The target is a DUF116 domain-containing protein from an unclassified member of the Elusimicrobiota; DUF marks a domain of unknown function, and the chain shown may be only one domain of the protein.

Target sequence: MFPCLKKEKYSEKEYNAAVEKMNRAMESRFAAVPFNERLIFVPQCLRNIGKCKATECGSYYICMECGACKVGPLAAKARALGYKGFYILKGGRTVEKLLKELKPKAILGIACYFEGFQGFKEGQKHGVIVQFSPLTKDGCVHTDLDLEETIKVIEKY

The site combines several kinds of surface. Two strands supply T55, C57, Y60 and I62, then G85, F86 and Y87. Helices supply A75, A78, R79, A80 and L81, and also E101 and L102. The loops between them add N36, K53, M64, E65, G82, Y83, K84 and K103. Apolar and aromatic patches therefore lie close to both positive and negative charges.

The binder is a nanobody, a single antibody domain that meets its target mainly through three loops, CDR1, CDR2 and CDR3. Residues are numbered sequentially along each chain.

Starting binder sequence: QVQLVESGGGLVQAGGSLTLSCVASGRPLSLFAMGWFRQAPGKEREFVAAISANGGSTNYADSVKGRFTISRDDAKNTVYLQMNSLKPEETAVYYCAASEHYTSGTRAELYHYWGQGTQVTVSS

The predicted pose of the binder on its target:
């Protein structure tokens, strides 16, 4: 097990409030970006490690939609809508590599609030519109999310 | 571990038509964007056409728009390139490629799996 990210100069409540404010500020801009210019990032902690058939691609995995966890339905929705891509991240440094390589106009990060805050900072550096959808459990072993609420964010247009 | 095998190349007269096929094995193509590239002798490999994983968007090099059509049949794990009104300068080895991204457009470095190629020769 490894921590998602080191905490910095803010408390957890301050990170949450900052992310929620930025999320609201960017929501309509995100919705205006065509699906094929958006990426989705999910953490590897959502995987059902014992059954996952995802293909490893260096610093990220590609979901094979096997159905063993909630990542599959999310990936299928993104693919059907025509997203540019959907990536299971091993760590936060992969975001910068993918932004430079794929040059999307927007990203949706499914993450804990601390990583969401870092995602807004990274998006600002690259001129990329960011939206955040929270995990419902902290920790890197049994994290979870609200599937219906996450799909609503994926579907925004 | 996706293996791609092109077929359908050959000799055709200028103005003629060919259909290229690319059959995939190992993994289902429905999860990948697919593309066709070509390389003429002494030239760099160039983009021809691409189709997104869901089939909902296509992209073509300007030189082939209106004459070439990319399509996919995911049940047969096959991608096609219909080539009409062929010109002698389109003589090249044609390569099928697959990308782990859902859309990849024109840049060859975004395609992760490649076939061995099929020769197309367009005579005057």
């Amino acid at each position: 097990m490894f921590p998602c990210l080191k905490k910095e100069k803010y408390s957890e409540k301050e990170y949450n409030a900052a992310v929620e404010k930025m999320n609201r500020a960017m929501e309509s801009r995100f919705a205006a970006v065509p699906f094929n210019e958006r990426l989705i990032f999910v953490p590897q902690c959502l995987r059902n490690i014992g059954k996952c058939k995802a293909t490893e691609c260096g610093s990220y995995y590609i979901c094979m939609e096997c159905g063993a966890c909630k990542v599959g339905p999310l990936a299928a929705k993104a693919r059907a809508l025509g997203y540019k891509g959907f990536y299971i991240l091993k760590g936060g440094r992969t975001v910068e590599k993918l932004l430079k390589e794929l040059k999307p106009k927007a990203i949706l990060g499914i993450a804990c609030y601390f990583e969401g805050f870092q995602g807004f900072k990274e998006g600002q550096k690259h001129g990329v519109i960011v939206q955040f959808s929270p995990l419902t459990k902290d920790g890197c072993v049994h994290t979870d999310l609200d599937l219906e609420e996450t799909i609503k964010v994926i579907e925004k247009y | 571990q996706v293996q791609l095998v092109e077929s359908g190349g050959g000799l055709v007269q200028a103005g003629g038509s060919l259909t290229l096929s690319c059959v995939a094995s190992g993994r289902p193509l429905s999860l990948f964007a697919m593309g066709w590239f070509r390389q003429a002798p002494g030239k760099e490999r160039e983009f021809v056409a691409a189709i997104s994983a869901n089939g909902g968007s296509t992209n073509y090099a300007d030189s082939v728009k209106g004459r070439f059509t990319i399509s996919r049949d995911d049940a047969k794990n096959t991608v096609y390139l219909q080539m009409n009104s062929l010109k002698p300068e389109e003589t090249a080895v044609y390569y099928c490629a697959a990308s782990e991204h859902y859309t990849s457009g024109t840049r060859a470095e975004l395609y992760h799996y490649w076939g061995q190629g099929t020769q197309v020769t367009v005579s005057s």

In the starting model, R27 and L31 in CDR1 sit near T55, M64, E65 and R79, while A53 and N54 in CDR2 meet R79 and A80. CDR3 supplies the rest: E100 lies against I62, H101 against Y87 and L102, Y102 among A78, R79, Y83, G85 and F86, and L110 against E101 and L102. The structures are models, and every effect on binding comes from a structure prediction model's scoring of the interface, not from an experiment. Each mutant is compared with the parent, the best design up to that point.

The first mutant carries two changes in CDR3, E100Q and E109Y, and its predicted affinity is higher than the parent's. Q100 keeps the contact with the target's I62 and adds one with C57, while residue 109 only grazes E101 before and after. Two hydrogen bonds disappear, from the side chains of N54 and R107 to the backbones of R79 and E101. The changes remove two negative charges, one beside apolar I62 and one near acidic E101, which may explain the gain, though the pair cannot be separated here. This mutant becomes the parent.

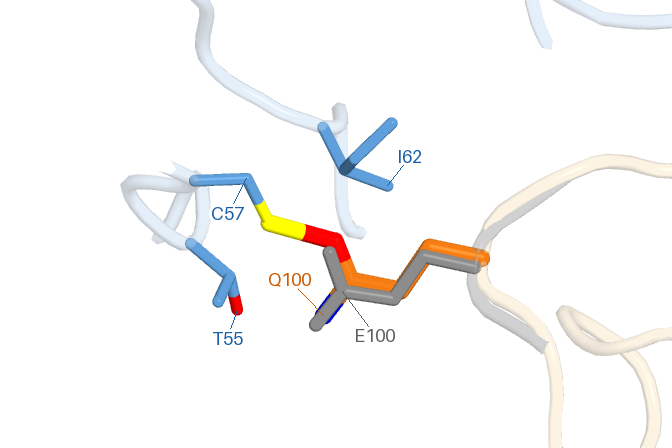
E100Q in close-up, with the old side chain in gray, the new one in orange and target residues T55, C57 and I62 in blue. Throughout, dashed lines are the polar contacts of just the one model drawn; only those that persist from model to model count as bonds in the text.

The next mutant has the change Y109S, also in CDR3, and predicted affinity is essentially unchanged. Y109 makes only a marginal contact with the target's E101, and S109 makes no steady contact at all. The tyrosine ring seems to contribute little here, as its slight contact would suggest. The parent keeps Y109.

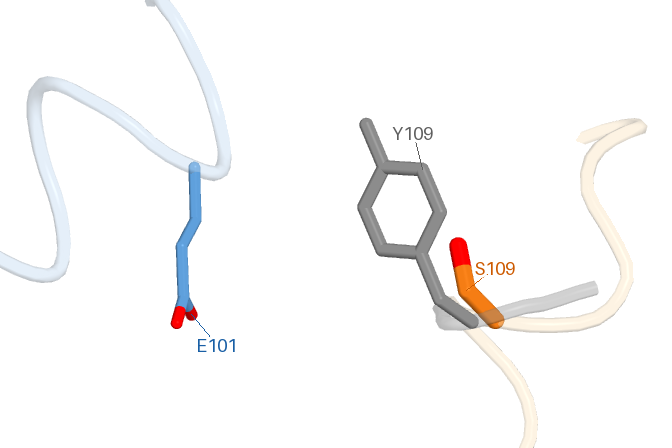
Y109S in close-up, with target residue E101.

T103E places an acidic side chain in the middle of CDR3, and the result is a large predicted loss. In the parent, T103 touches the target's N36 and shares a backbone-to-backbone hydrogen bond with K84. E103 is not placed with confidence, so neither contact can be relied on. Glutamate is larger than threonine and may not fit, since its charge alone should not be unwelcome near K84. The parent is retained.

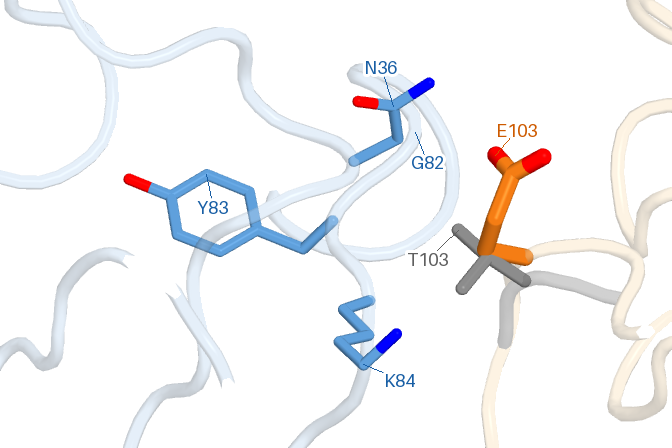
T103E in close-up, with target residues N36, G82, Y83 and K84.

Two neighbouring CDR3 changes come together in the next mutant, H101M and Y102T, and predicted affinity is much lower. H101 hydrogen-bonds to the target's Y87 and lies against Y87 and L102. Y102 touches A78, R79, Y83, G85 and F86, and its backbone pairs with that of K84. Neither replacement has a reliable modelled position. Threonine is much smaller than tyrosine and methionine lacks histidine's polar ring, but this mutant cannot say which change matters more. The parent stays in place.

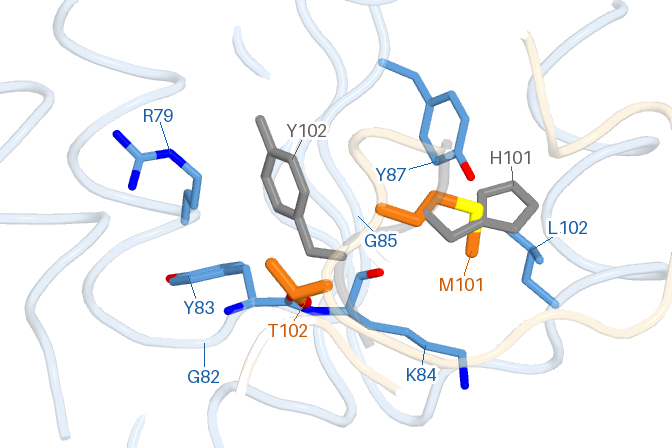
H101M and Y102T in close-up, with target residues R79, G82, Y83, K84, G85, Y87 and L102.

Q100L returns to the start of CDR3 and brings a predicted gain. L100 still lies against the target's I62, although the contact with C57 goes. Elsewhere, the backbone of S30 now hydrogen-bonds to R79, and N54 regains contact with A80. An apolar side chain probably suits I62 better than a polar one, even with fewer direct contacts. L100 is carried forward in the new parent.

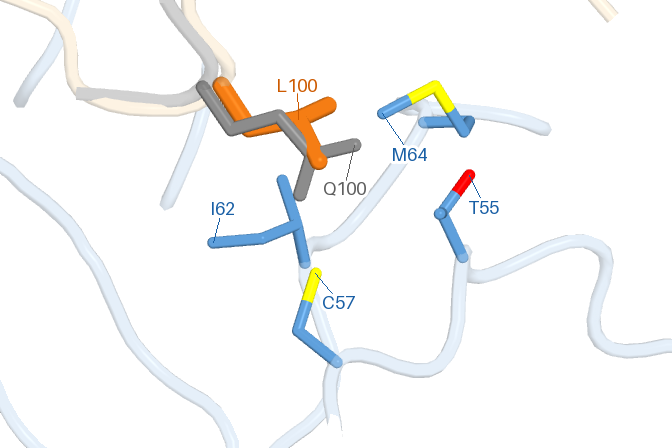
Q100L in close-up, with target residues T55, C57, I62 and M64.

In the mutant with Y102S, predicted affinity falls far below the parent's. The tyrosine's broad contact with the target's A78, R79, Y83, G85 and F86 shrinks to a light touch on Y83, K84 and G85, and the backbone pairing with K84 is lost. So are the S30 hydrogen bond to R79 and the N54 contact with A80. Serine is probably too small to replace the aromatic ring. Y102 stays in the parent.

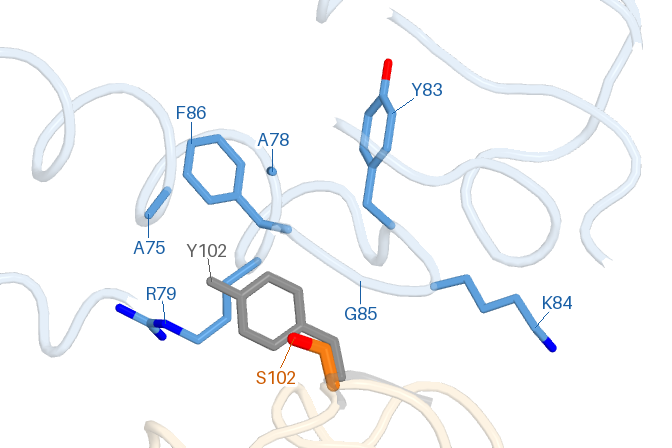
Y102S in close-up, with target residues A75, A78, R79, Y83, K84, G85 and F86.

The change S104P, further along CDR3, gives a higher predicted affinity. Neither S104 nor P104 has a steady contact with the target. The differences lie elsewhere: L110 gains contact with L102, while L31 loses contact with R79. Proline restricts the backbone more than serine does, but the contacts do not show whether that matters, and they leave the gain unexplained. The mutant becomes the parent, with P104 in place.

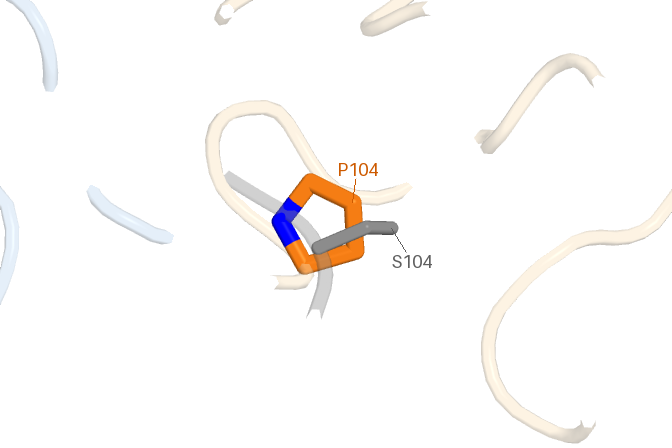
S104P in close-up, where no target residue is close enough to be drawn.

L31E moves attention to CDR1, and it causes a large predicted loss. L31 lies against the target's M64 and E65, whereas E31 only brushes M64. Some contacts appear elsewhere, including hydrogen bonds from the side chains of N54 and Y102 to the backbones of R79 and A75. Others go: R27 with M64, the S30 backbone with R79, and N54 with A80. The likely problem is a negative charge replacing an apolar side chain next to M64 and acidic E65. L31 remains.

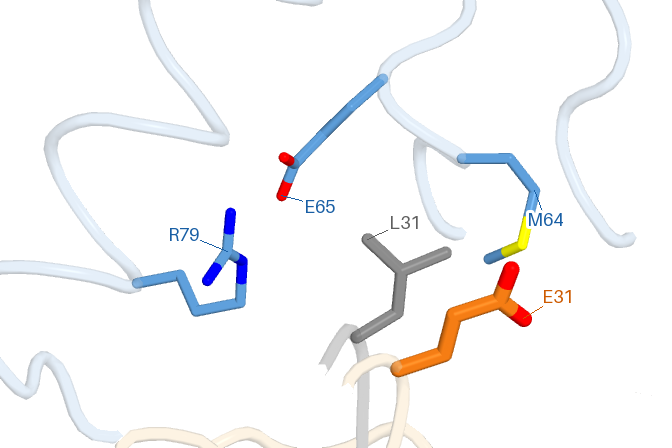
L31E in close-up, with target residues M64, E65 and R79.

With Y102F, predicted affinity is about level with the parent's. F102 keeps the target contacts with A78, R79, Y83, G85 and F86, adds one with K84, and preserves the backbone pairing with K84. The two side chains differ only by a hydroxyl group, so the aromatic ring appears to do most of the work. The parent nevertheless keeps tyrosine.

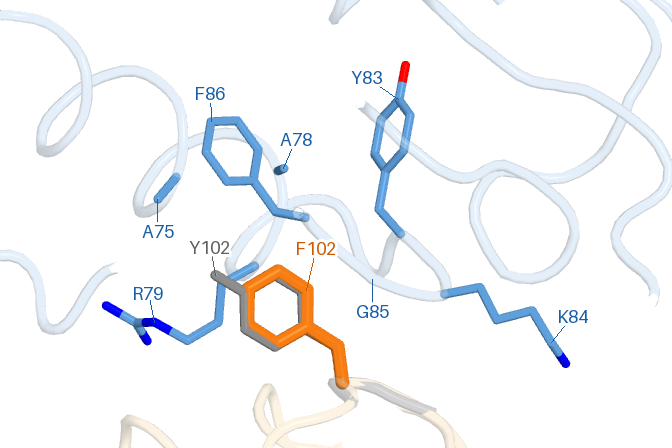
Y102F in close-up, with target residues A75, A78, R79, Y83, K84, G85 and F86.

Y102G removes the side chain at the same position, and predicted affinity is much lower. Only slight contact with the target's Y83 and K84 remains, without the backbone pairing. T103 also loses its contact with N36, while L100 gains one with T55. Glycine offers no ring to fill the space among A78, R79, Y83, G85 and F86, which probably accounts for the loss. The parent is unchanged.

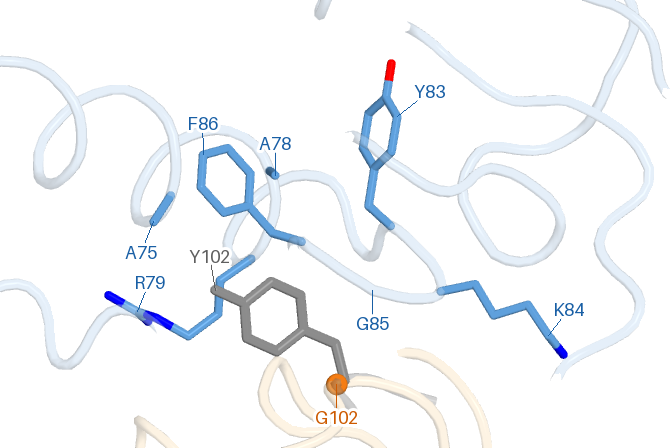
Y102G in close-up, with target residues A75, A78, R79, Y83, K84, G85 and F86.

For the CDR3 change R107A, the model predicts no real difference in affinity. In the parent, R107 sits close to the target's K103, which is also positively charged, and makes no other listed contact. A107 has no steady contact. Removing the like charge might have been expected to help, but any such benefit is too small to show. R107 stays.

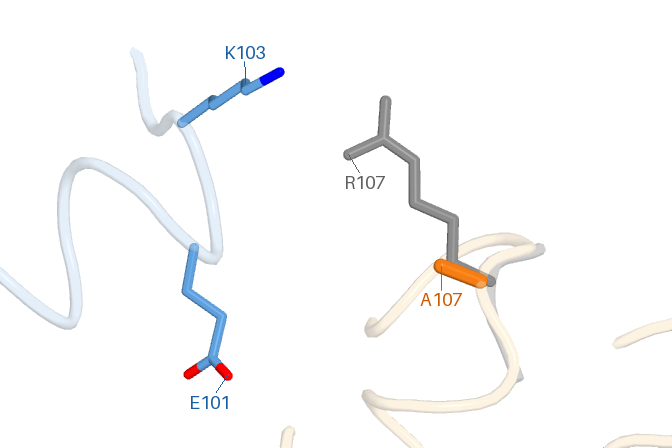
R107A in close-up, with target residues E101 and K103.

R27I, in CDR1, also leaves predicted affinity where it was. The side chain of R27 hydrogen-bonds to the backbone of the target's K53 and lies against M64; I27 only grazes M64. Around it, L31 gains contact with R79, F32 gains contact with M64, and the side chain of Y102 hydrogen-bonds to the backbone of A75. These new contacts may offset what the arginine gave up. The parent retains R27.

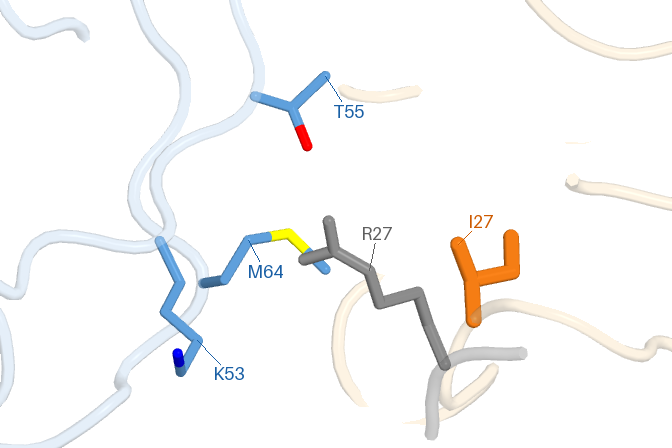
R27I in close-up, with target residues K53, T55 and M64.

The next mutant carries Y102P, and the outcome is another large predicted loss. The tyrosine's contacts with the target's A78, R79, Y83, G85 and F86, and its backbone pairing with K84, have no dependable counterpart, because P102 is not confidently placed. Proline is smaller than tyrosine and not aromatic, so it probably cannot fill the same space. Y102 is kept.

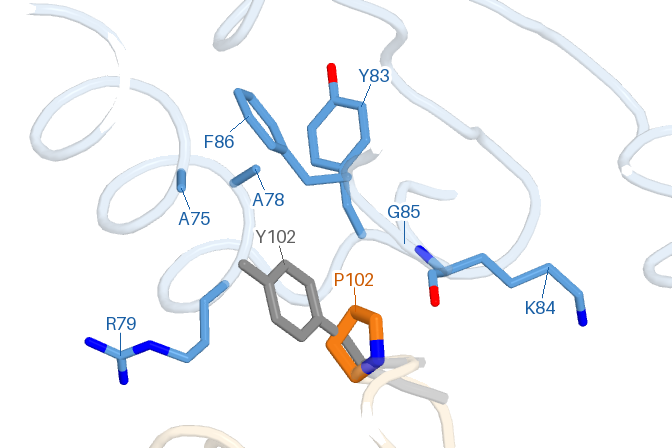
Y102P laid onto the earlier design's pose, with target residues A75, A78, R79, Y83, K84, G85 and F86.

R107K keeps the positive charge in CDR3 but changes its carrier, and predicted affinity does not move appreciably. R107 lies near the target's like-charged K103, while K107 makes no steady contact. With little at stake in the contacts on either side of the change, the flat result is unsurprising. The parent goes on with R107.

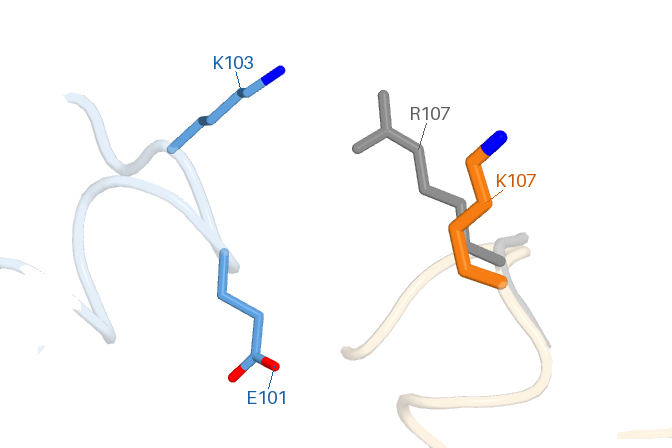
R107K in close-up, with target residues E101 and K103.

L31S puts a small polar side chain in CDR1, and predicted affinity is lower. The contacts of L31 with the target's M64 and E65 give way to a faint touch on R79. The S30 backbone loses its hydrogen bond to R79, although the side chain of Y102 gains one to the backbone of A75. Serine probably lacks the apolar bulk to replace leucine against M64. The parent keeps L31.

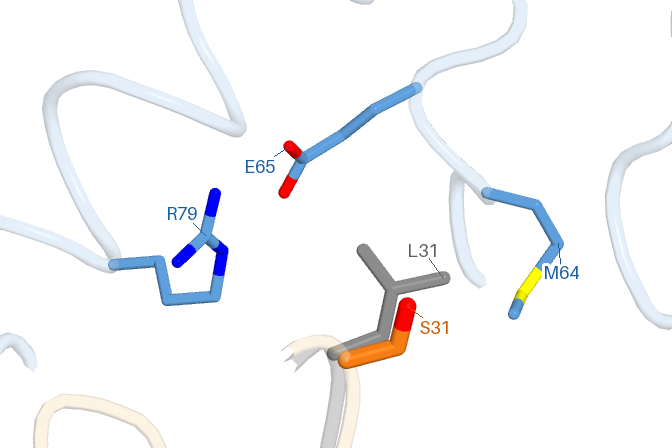
L31S in close-up, with target residues M64, E65 and R79.

H101I tests the CDR3 histidine position by itself, and it produces a large predicted loss. H101 gives up its hydrogen bond to the target's Y87 and its contacts with Y87 and L102, and I101 lies against K84 instead. L110 also loses contact with E101 and L102. Isoleucine is apolar and cannot replace the histidine's hydrogen bond, which likely contributes to the drop. H101 remains in the parent.

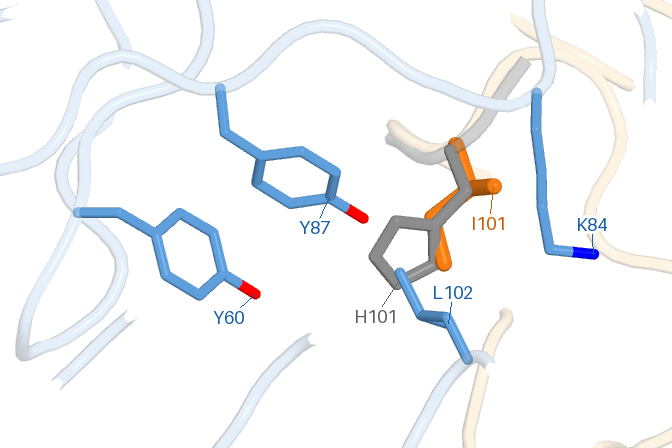
H101I in close-up, with target residues Y60, K84, Y87 and L102.

Two CDR3 changes, L100D and H112K, arrive together in the following mutant, whose predicted affinity is far lower. L100 lies against the target's I62, and H112 just reaches Y60; neither D100 nor K112 is confidently placed. A charged aspartate is a likely poor match for apolar I62, but the share owed to H112K is unknown. The parent is not replaced.

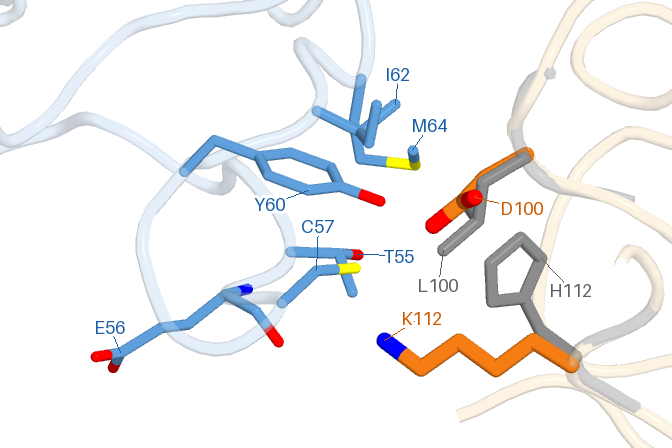
L100D and H112K laid onto the earlier design's pose, with target residues T55, E56, C57, Y60, I62 and M64.

R27K, back in CDR1, makes no meaningful difference to predicted affinity. K27 keeps the contact with the target's M64 but loses the hydrogen bond from R27 to the backbone of K53. Lysine preserves the positive charge and much of the length, and the missing hydrogen bond seems to matter little. R27 is retained.

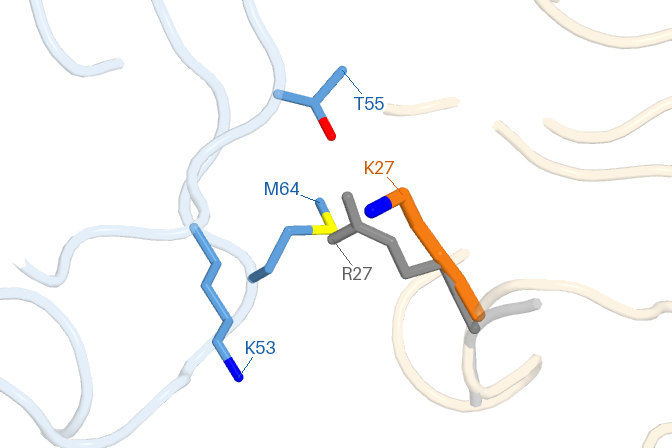
R27K in close-up, with target residues K53, T55 and M64.

The best design overall is thus the parent established by S104P. It differs from the starting binder by E100L, S104P and E109Y, and its predicted affinity is far higher.

Final binder sequence: QVQLVESGGGLVQAGGSLTLSCVASGRPLSLFAMGWFRQAPGKEREFVAAISANGGSTNYADSVKGRFTISRDDAKNTVYLQMNSLKPEETAVYYCAASLHYTPGTRAYLYHYWGQGTQVTVSS

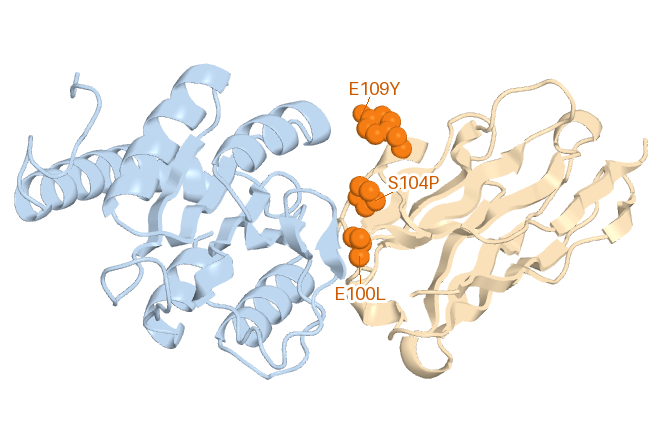
The whole final complex, with the target in pale blue, the binder in pale orange and the side chains that differ from the start shown as orange spheres.

The predictions favor a binder that fills this target's apolar and aromatic patches and keeps a few polar contacts. Position 102 is the clearest case: an aromatic side chain belongs among A78, R79, Y83, G85 and F86. Tyrosine and phenylalanine score alike, whereas serine, glycine and proline each bring a large predicted loss. Next to it, histidine at 101 is favored for its contacts with Y87 and L102. Isoleucine does much worse there; methionine was tried only alongside Y102T, so its own effect is unknown.

Position 100 faces I62 and favors an apolar side chain. Leucine is predicted to improve on glutamine, while the evidence against glutamate and aspartate comes only from paired changes. Position 31, near M64 and E65, also favors leucine: serine is worse and glutamate much worse. At 103, threonine meets N36 and K84, and glutamate is best avoided; nothing else was tried there.

Other positions look more tolerant. Arginine, isoleucine and lysine are predicted to be equivalent at 27, as are arginine, alanine and lysine at 107, and tyrosine and serine at 109. Proline at 104 is favored without touching the target, for reasons the contacts do not reveal. A53, N54 and L110 also meet the target in the final model, near R79, A80, E101 and L102, but no change tests them. The main things to avoid are small side chains at 102 and acidic ones at 31 and 103, with acidic residues at 100 a probable addition to that list.